# A minibinder for an HK97 gp10 family phage protein

Our target was an HK97 gp10 family phage protein.

Target sequence: MAGGSGRVRVDGLNKAVRALRKSGADMQDMSVLMHAIGMTVVLAARPEAPYLSGALQGTIRAGRGKTKAVVRAGSARVPYAGVEHYGWPAHNIPAHPFLTDALRSQQADIYDQLDRGLMAILAKNGLPD

Starting binder: EGLQLAMKDGFAYLYSNAYPDEPVVQRFDLDDGSADEPVPFSELSEEAQEEIRELVDDFDEDE

Predicted complex (target, then binder):
């Protein structure tokens, strides 16, 4: 659906999830798709993250939600991901919004993966797209 | 710890719990590429806080 809003694609995802659950299909394929979408953001975000020791880049990772794509940055050893993303003017740290930059650069690829992935999952389960 | 992003329903929500003063949330529109200004979680309306709590509950360190 060219030129559609995110709400149109959201409706397709919600309809696909309901159809898959109704048919008794395992939601593992949805988890794989969500993880792949998250990885698209991870791979775009890593080169945008400020280089200090490489530790921040190494903390950027994707989760495996079934109805949402999740990306995390930071860890107990690297607690400054938010500070680097949004900045800390009182400490002269400028913002480096590496997740929003990644989202902006990957918008088309995210929607393409969602469309193709949902169609493939529905077809695999004998469901109309 | 750190920065979490969840993409759902045409939006991406960024939640930072490592910001120095308090948790902040930012919404990004995946359709038009616009980002709202980050806001302190405590300044959100009660309805918005409830929506974010649902997302934060799903931000656990599972897959």
């Amino acid at each position: 659906m060219a030129g559609g809003s995110g709400r149109v694609r959201v409706d397709g995802l919600n309809k696909a999830v309901r159809a898959l659950r109704k048919s008794g299909a395992d939601m593992q394929d949805m988890s794989v798709l969500m993880h792949a979408i998250g990885m698209t953001v991870v791979l775009a975000a890593r080169p945008e993250a400020p280089y200090l020791s490489g530790a921040l880049q190494g903390t950027i990772r994707a989760g495996r939600g079934k109805t949402k794509a999740v990306v995390r940055a930071g860890s107990a050893r690297v607690p400054y991901a938010g500070v680097e993303h949004y900045g800390w003017p009182a400490h002269n740290i400028p913002a480096h919004p590496f997740l929003t930059d990644a989202l902006r650069s990957q918008q088309a690829d995210i929607y393409d993966q969602l469309d193709r992935g949902l169609m493939a999952i529905l077809a695999k389960n004998g469901l109309p797209d | 710890e750190g920065l979490q992003l969840a993409m759902k329903d045409g939006f991406a929500y960024l939640y930072s719990n490592a910001y120095p003063d308090e948790p902040v949330v930012q919404r990004f529109d995946l359709d038009d590429g616009s980002a709202d200004e980050p806001v302190p979680f405590s300044e959100l309306s009660e309805e918005a806080q409830e929506e974010i709590r649902e997302l934060v509950d799903d931000f656990d360190e599972d897959e």

All structures and binding effects here were model predictions, and experiments might show otherwise.

## The first strand and the loops

We began with threonine in place of the binder's Leu3 and histidine in place of Asp31, a design predicted to bind worse. Leu3, in the first strand, had nestled among the target's Ala81, His85, Phe98 and Leu99. Threonine traded that for a hydrogen bond to the target's Gly82 backbone, probably a poor exchange in so hydrophobic a pocket.

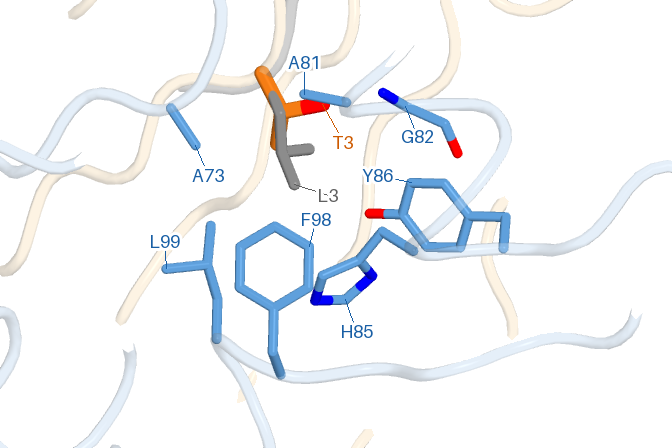
Threonine (new, orange) in place of Leu3 (old, gray), with target residues in blue, including His85, Phe98 and Leu99. The close-ups each come from a single predicted structure, whose polar contacts are dashed; the description keeps to bonds found in a majority of the models.

Valine in place of Ala6, methionine in place of Ala18 and aspartate in place of Glu63 were together expected to help. Val6 rested against the target's Lys68, which alanine had only grazed, while the other two made little contact. Valine also suits strands, though its contribution was not isolated. This became the parent sequence.

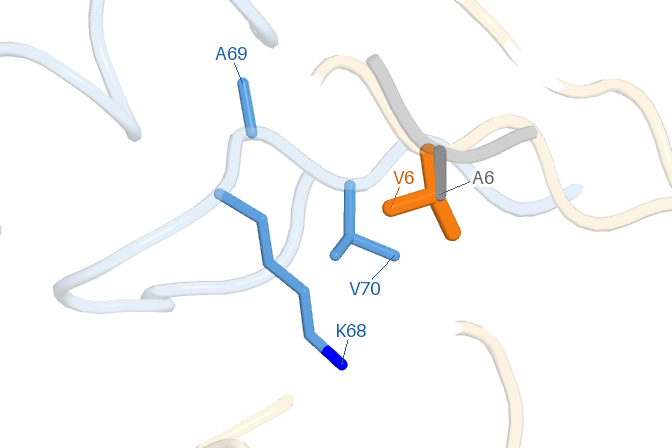
Valine in place of Ala6, with the target's Lys68, Ala69 and Val70.

Next came tryptophan in place of Gly2 and serine in place of Lys8, with binding predicted to worsen. Tryptophan reached the target's Arg72 and Gly74, but short Ser8 lost lysine's contact with the target's Lys68. We kept the parent sequence.

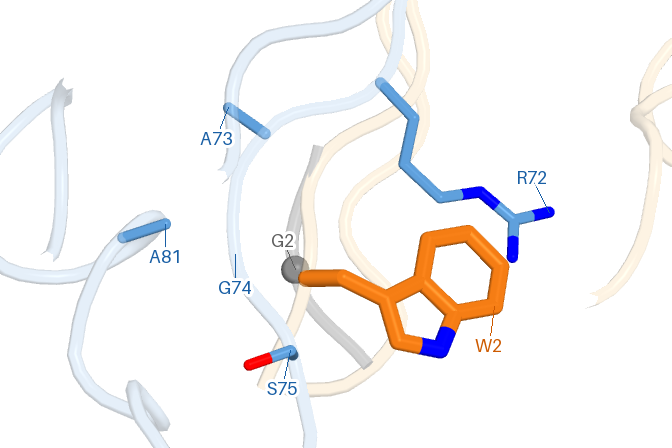
Tryptophan in place of Gly2, with the target's Arg72 and Gly74.

## Around the target's Tyr86, Lys68 and Arg72

A design with tyrosine in place of Leu14, alanine in place of Pro38 and glycine in place of Leu55 was predicted to bind far worse. The binder's Leu14 and Pro38 had both touched the target's Tyr86, and its helical Leu55 had made a backbone hydrogen bond to the target's Lys68. The new complex could not be modelled reliably, leaving the cause unknown.

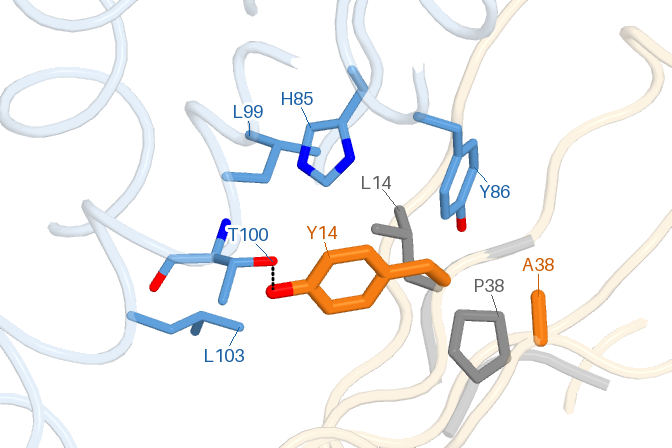
Tyrosine in place of Leu14 and alanine in place of Pro38, with the target's His85 and Tyr86.

With histidine in place of Lys8 and serine in place of Asn17, predicted binding was about the same. His8 still met the target's Lys68 and added its Thr67, while binder position 17 made no lasting contact either way. The parent sequence stood.

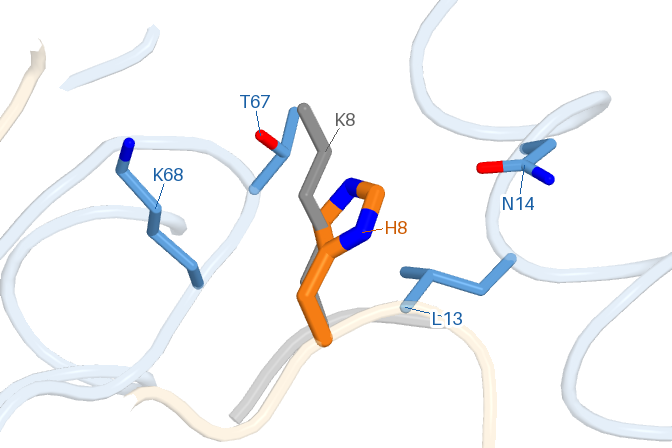
Histidine in place of Lys8, with the target's Thr67 and Lys68.

Then came asparagine in place of Gln4 and alanine in place of Ser16, and the design was predicted to bind better. Asn4 kept the hydrogen bond to the target's Arg72, and Ala16, in the second strand, stayed against the target's Tyr86. Nearby, the binder's Met18 settled onto the target's Gly82 and Val83, perhaps reflecting a closer fit. Both mutations were carried forward.

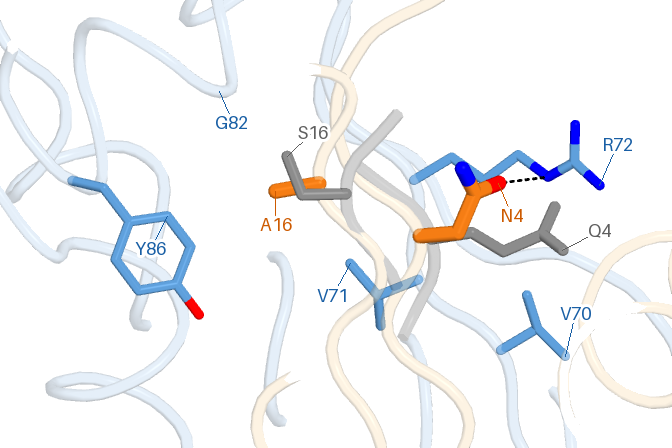
Asparagine in place of Gln4 and alanine in place of Ser16, with the target's Arg72 and Tyr86.

Aspartate in place of Glu1, aspartate in place of Pro38 and glutamine in place of Glu61 were expected to hurt. Binder positions 1 and 61 were peripheral, and Asp38 still touched the target's Tyr86, so these contacts explained little. Elsewhere, the binder loosened its hold on the target's Gly6 and Arg7.

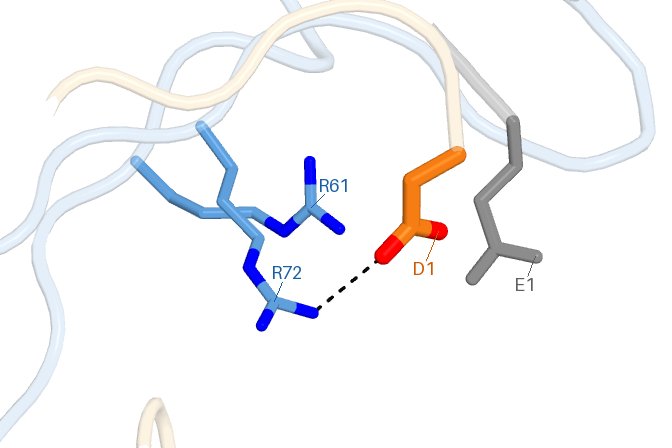
Aspartate in place of Glu1, with the target's Arg61 and Arg72.

## The sheet against the target's helices

We then saw isoleucine in place of Leu3, phenylalanine in place of Leu5 and alanine in place of Phe59, predicted to bind far worse. Ile3 lost the target's Phe98, and Ala59 gave up the target's Lys68 and Arg72. Phe5 reached the target's Leu103, but the binder's Met7 lost the target's Val41, possibly through crowding.

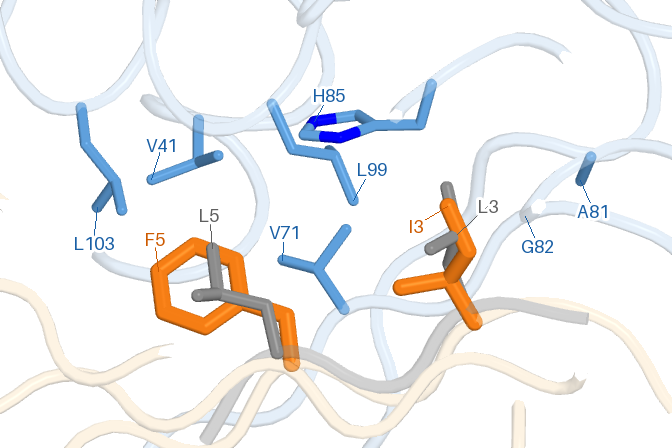
Isoleucine in place of Leu3 and phenylalanine in place of Leu5, with the target's Val71, His85 and Leu103.

Predicted binding was worse with isoleucine in place of Ala16 and leucine in place of Phe28. In the third strand, Leu28 touched the target's Thr100 instead of its Leu103. Ile16 added the target's Gly82, but the binder's Leu3 and Leu14 each lost a contact, as though the extra bulk had shifted the sheet.

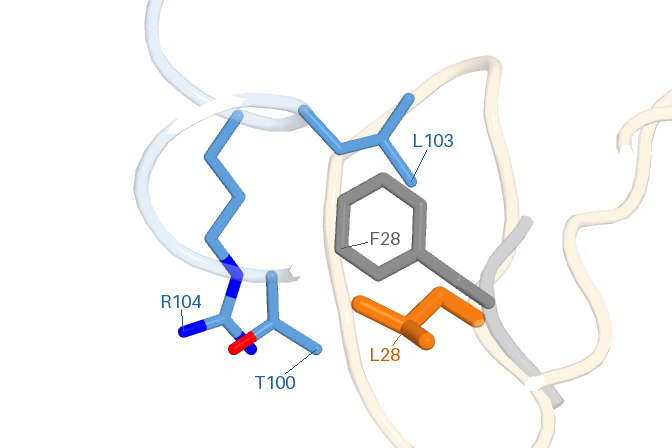
Leucine in place of Phe28, with the target's Thr100, Leu103 and Arg104.

At the same sites, tyrosine in place of Ala16 and valine in place of Phe28 were expected to hurt. Tyr16 left the target's Tyr86 for its Gly82, while Val28 still reached the target's Leu103. Both designs had enlarged binder position 16 and shrunk position 28, so either could have been responsible.

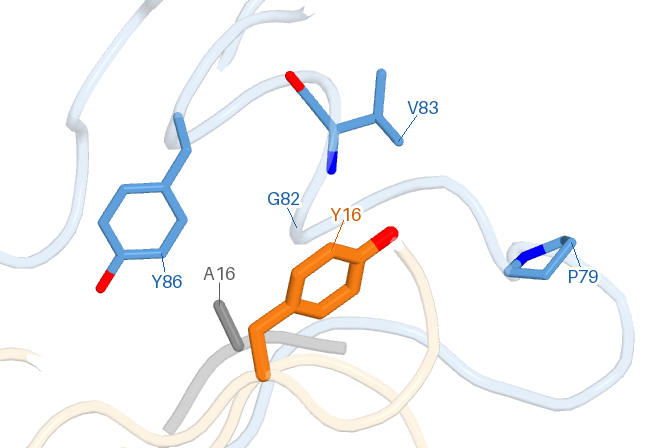
Tyrosine in place of Ala16, with the target's Gly82 and Tyr86.

Tyrosine in place of Leu5, with glutamine in place of Asp58, was predicted to bind far worse. Yet both gained contacts: Tyr5 with the target's Val41 and Leu103, and Gln58 through a hydrogen bond to the target's Lys68. As with phenylalanine, the binder's Met7 lost the target's Val41, suggesting that a ring crowded this patch.

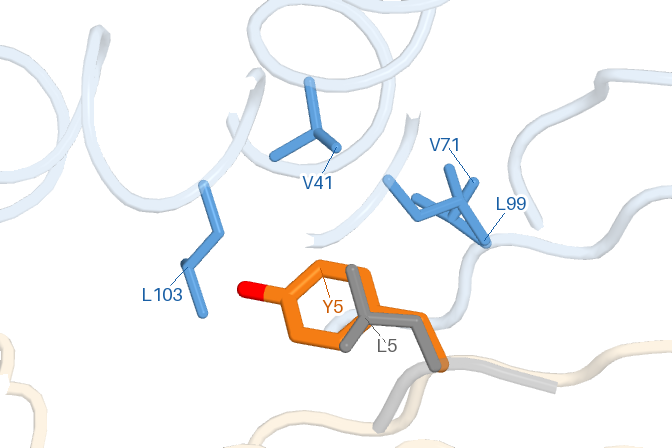
Tyrosine in place of Leu5, with the target's Val41, Val71 and Leu103.

What about alanine in place of Leu5 and leucine in place of Met7? This design was predicted to bind better. Both positions kept their backbone hydrogen bonds to the target's strand. Ala5 touched the target's Leu99, and Leu7 exchanged the target's Val41 for its Ile110 while retaining its Leu103. A small residue beside a larger hydrophobic one may have let the sheet seat better. This became the parent sequence.

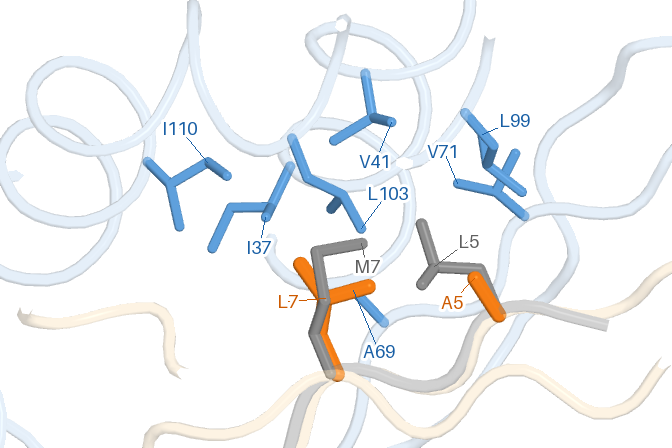
Alanine in place of Leu5 and leucine in place of Met7, with the target's Leu99, Leu103 and Ile110.

Isoleucine in place of Leu7 and histidine in place of Lys8 were expected to hurt. Ile7 no longer reached the target's Ile110, and His8 lost the target's Lys68. Histidine had been tolerated in an earlier background, so isoleucine, which branches closer to the backbone, seemed the likelier cause.

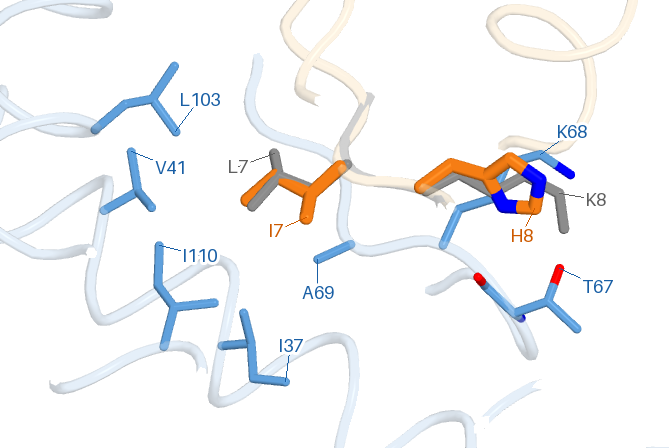
Isoleucine in place of Leu7 and histidine in place of Lys8, with the target's Lys68 and Ile110.

## The third strand and the rim of the site

With proline in place of Leu30 and threonine in place of Asp31, the binder was predicted to bind far worse. Proline has no backbone NH, and this loop's hydrogen bonds to the target's Gln107 disappeared. Neutral threonine also surrendered aspartate's salt bridge to the target's Arg7 and hydrogen bonds to its Gly6 and Tyr111.

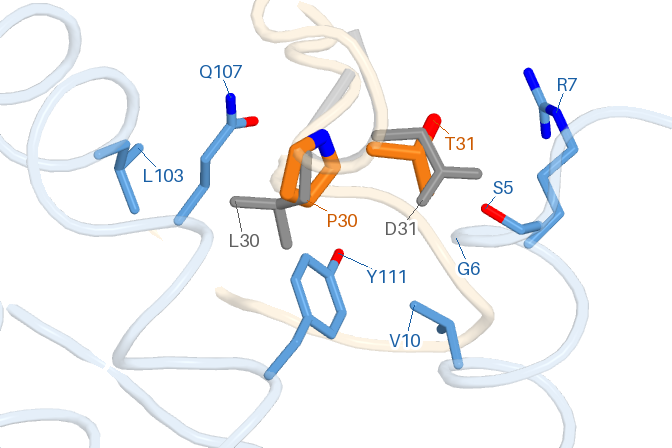
Proline in place of Leu30 and threonine in place of Asp31, with the target's Arg7, Gln107 and Tyr111.

Valine in place of Gln26, leucine in place of Phe28 and serine in place of Phe59 were expected to hurt a great deal. Val26 could not hydrogen-bond to the target's Tyr86, and Ser59 let go of the target's Lys68 and Val70. Leu28 kept phenylalanine's partners, so the contacts pointed more toward the other two mutations.

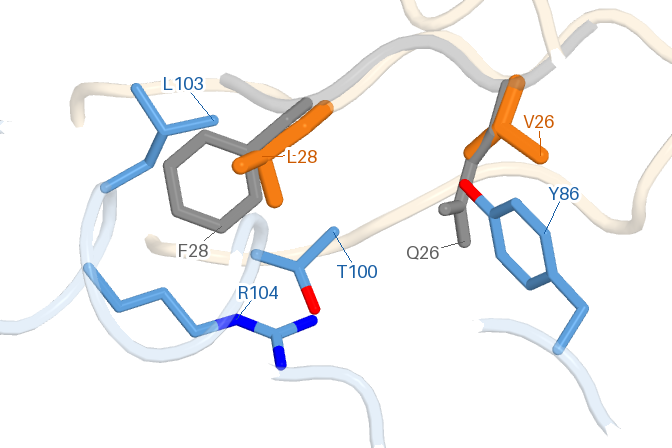
Valine in place of Gln26 and leucine in place of Phe28, with the target's Tyr86 and Leu103.

For aspartate in place of Lys8 and aspartate in place of Glu61, the prediction was worse binding. Asp8 still touched the target's Lys68 but lacked lysine's hydrogen bond to the target's Thr67, perhaps for want of a donor. Binder position 61 had no stable partner either way.

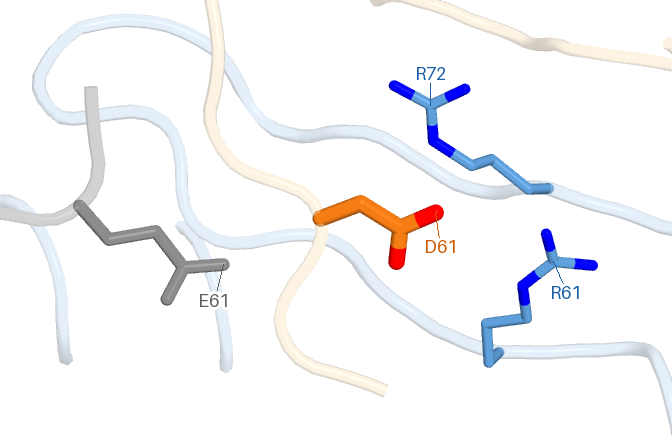
Aspartate in place of Glu61, with the target's Arg61 and Arg72 and the old binder laid onto the new pose.

Serine in place of Asn17, glutamine in place of Met18 and tyrosine in place of Leu30 gave a design predicted to bind far worse. Polar Gln18 abandoned the target's Gly82, Val83 and Tyr86, where methionine had lain. Tyr30 added the target's Val10, but its bulk may have disturbed the fit. Ser17, tolerated earlier, was a less likely cause.

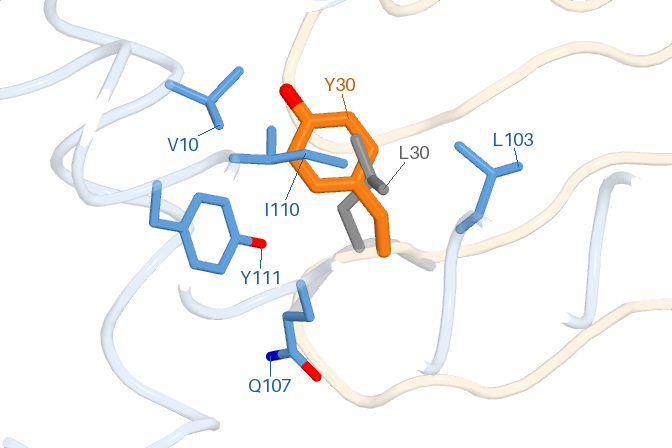
Tyrosine in place of Leu30, with the target's Val10, Gln107 and Tyr111.

## The whole interface

The best design was the one that introduced Ala5 and Leu7, also carrying the earlier Asn4, Val6, Ala16, Met18 and Asp63. It was predicted to bind far better than the starting binder, with a confidently modelled interface.

Final binder: EGLNAVLKDGFAYLYANMYPDEPVVQRFDLDDGSADEPVPFSELSEEAQEEIRELVDDFDEDD

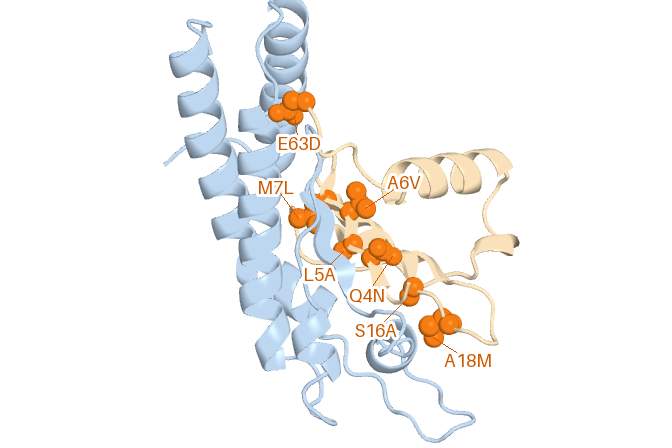
The final complex, with the target pale blue, the binder pale orange and side chains that differ from the start as orange spheres.

So what did this target want? Mutations always came in groups, so individual preferences were inferences. The predictions favored a strand whose backbone, at positions 3, 5 and 7, paired with the target's Ala73, Val71 and Ala69. Along it, they favored leucine at 3 and 7 for the hydrophobic pockets, with a small side chain at 5.

Around the target's Tyr86, they favored a small binder residue at 16, hydrophobic methionine at 18 and hydrogen-bonding glutamine at 26. The binder's Leu14 and Phe28 covered the target helix bearing Thr100, while its Lys8 and Phe59 flanked the target's Lys68. The binder's Leu30 and acidic Asp31 anchored a loop at the target's Gln107, Tyr111 and Arg7.

The predictions argued against binder rings at 5, bulk at 16, branching near the backbone at 3 or 7, proline at 30, and replacing Phe28, Asp31 or Phe59. Added contacts alone were no guarantee of better predicted binding.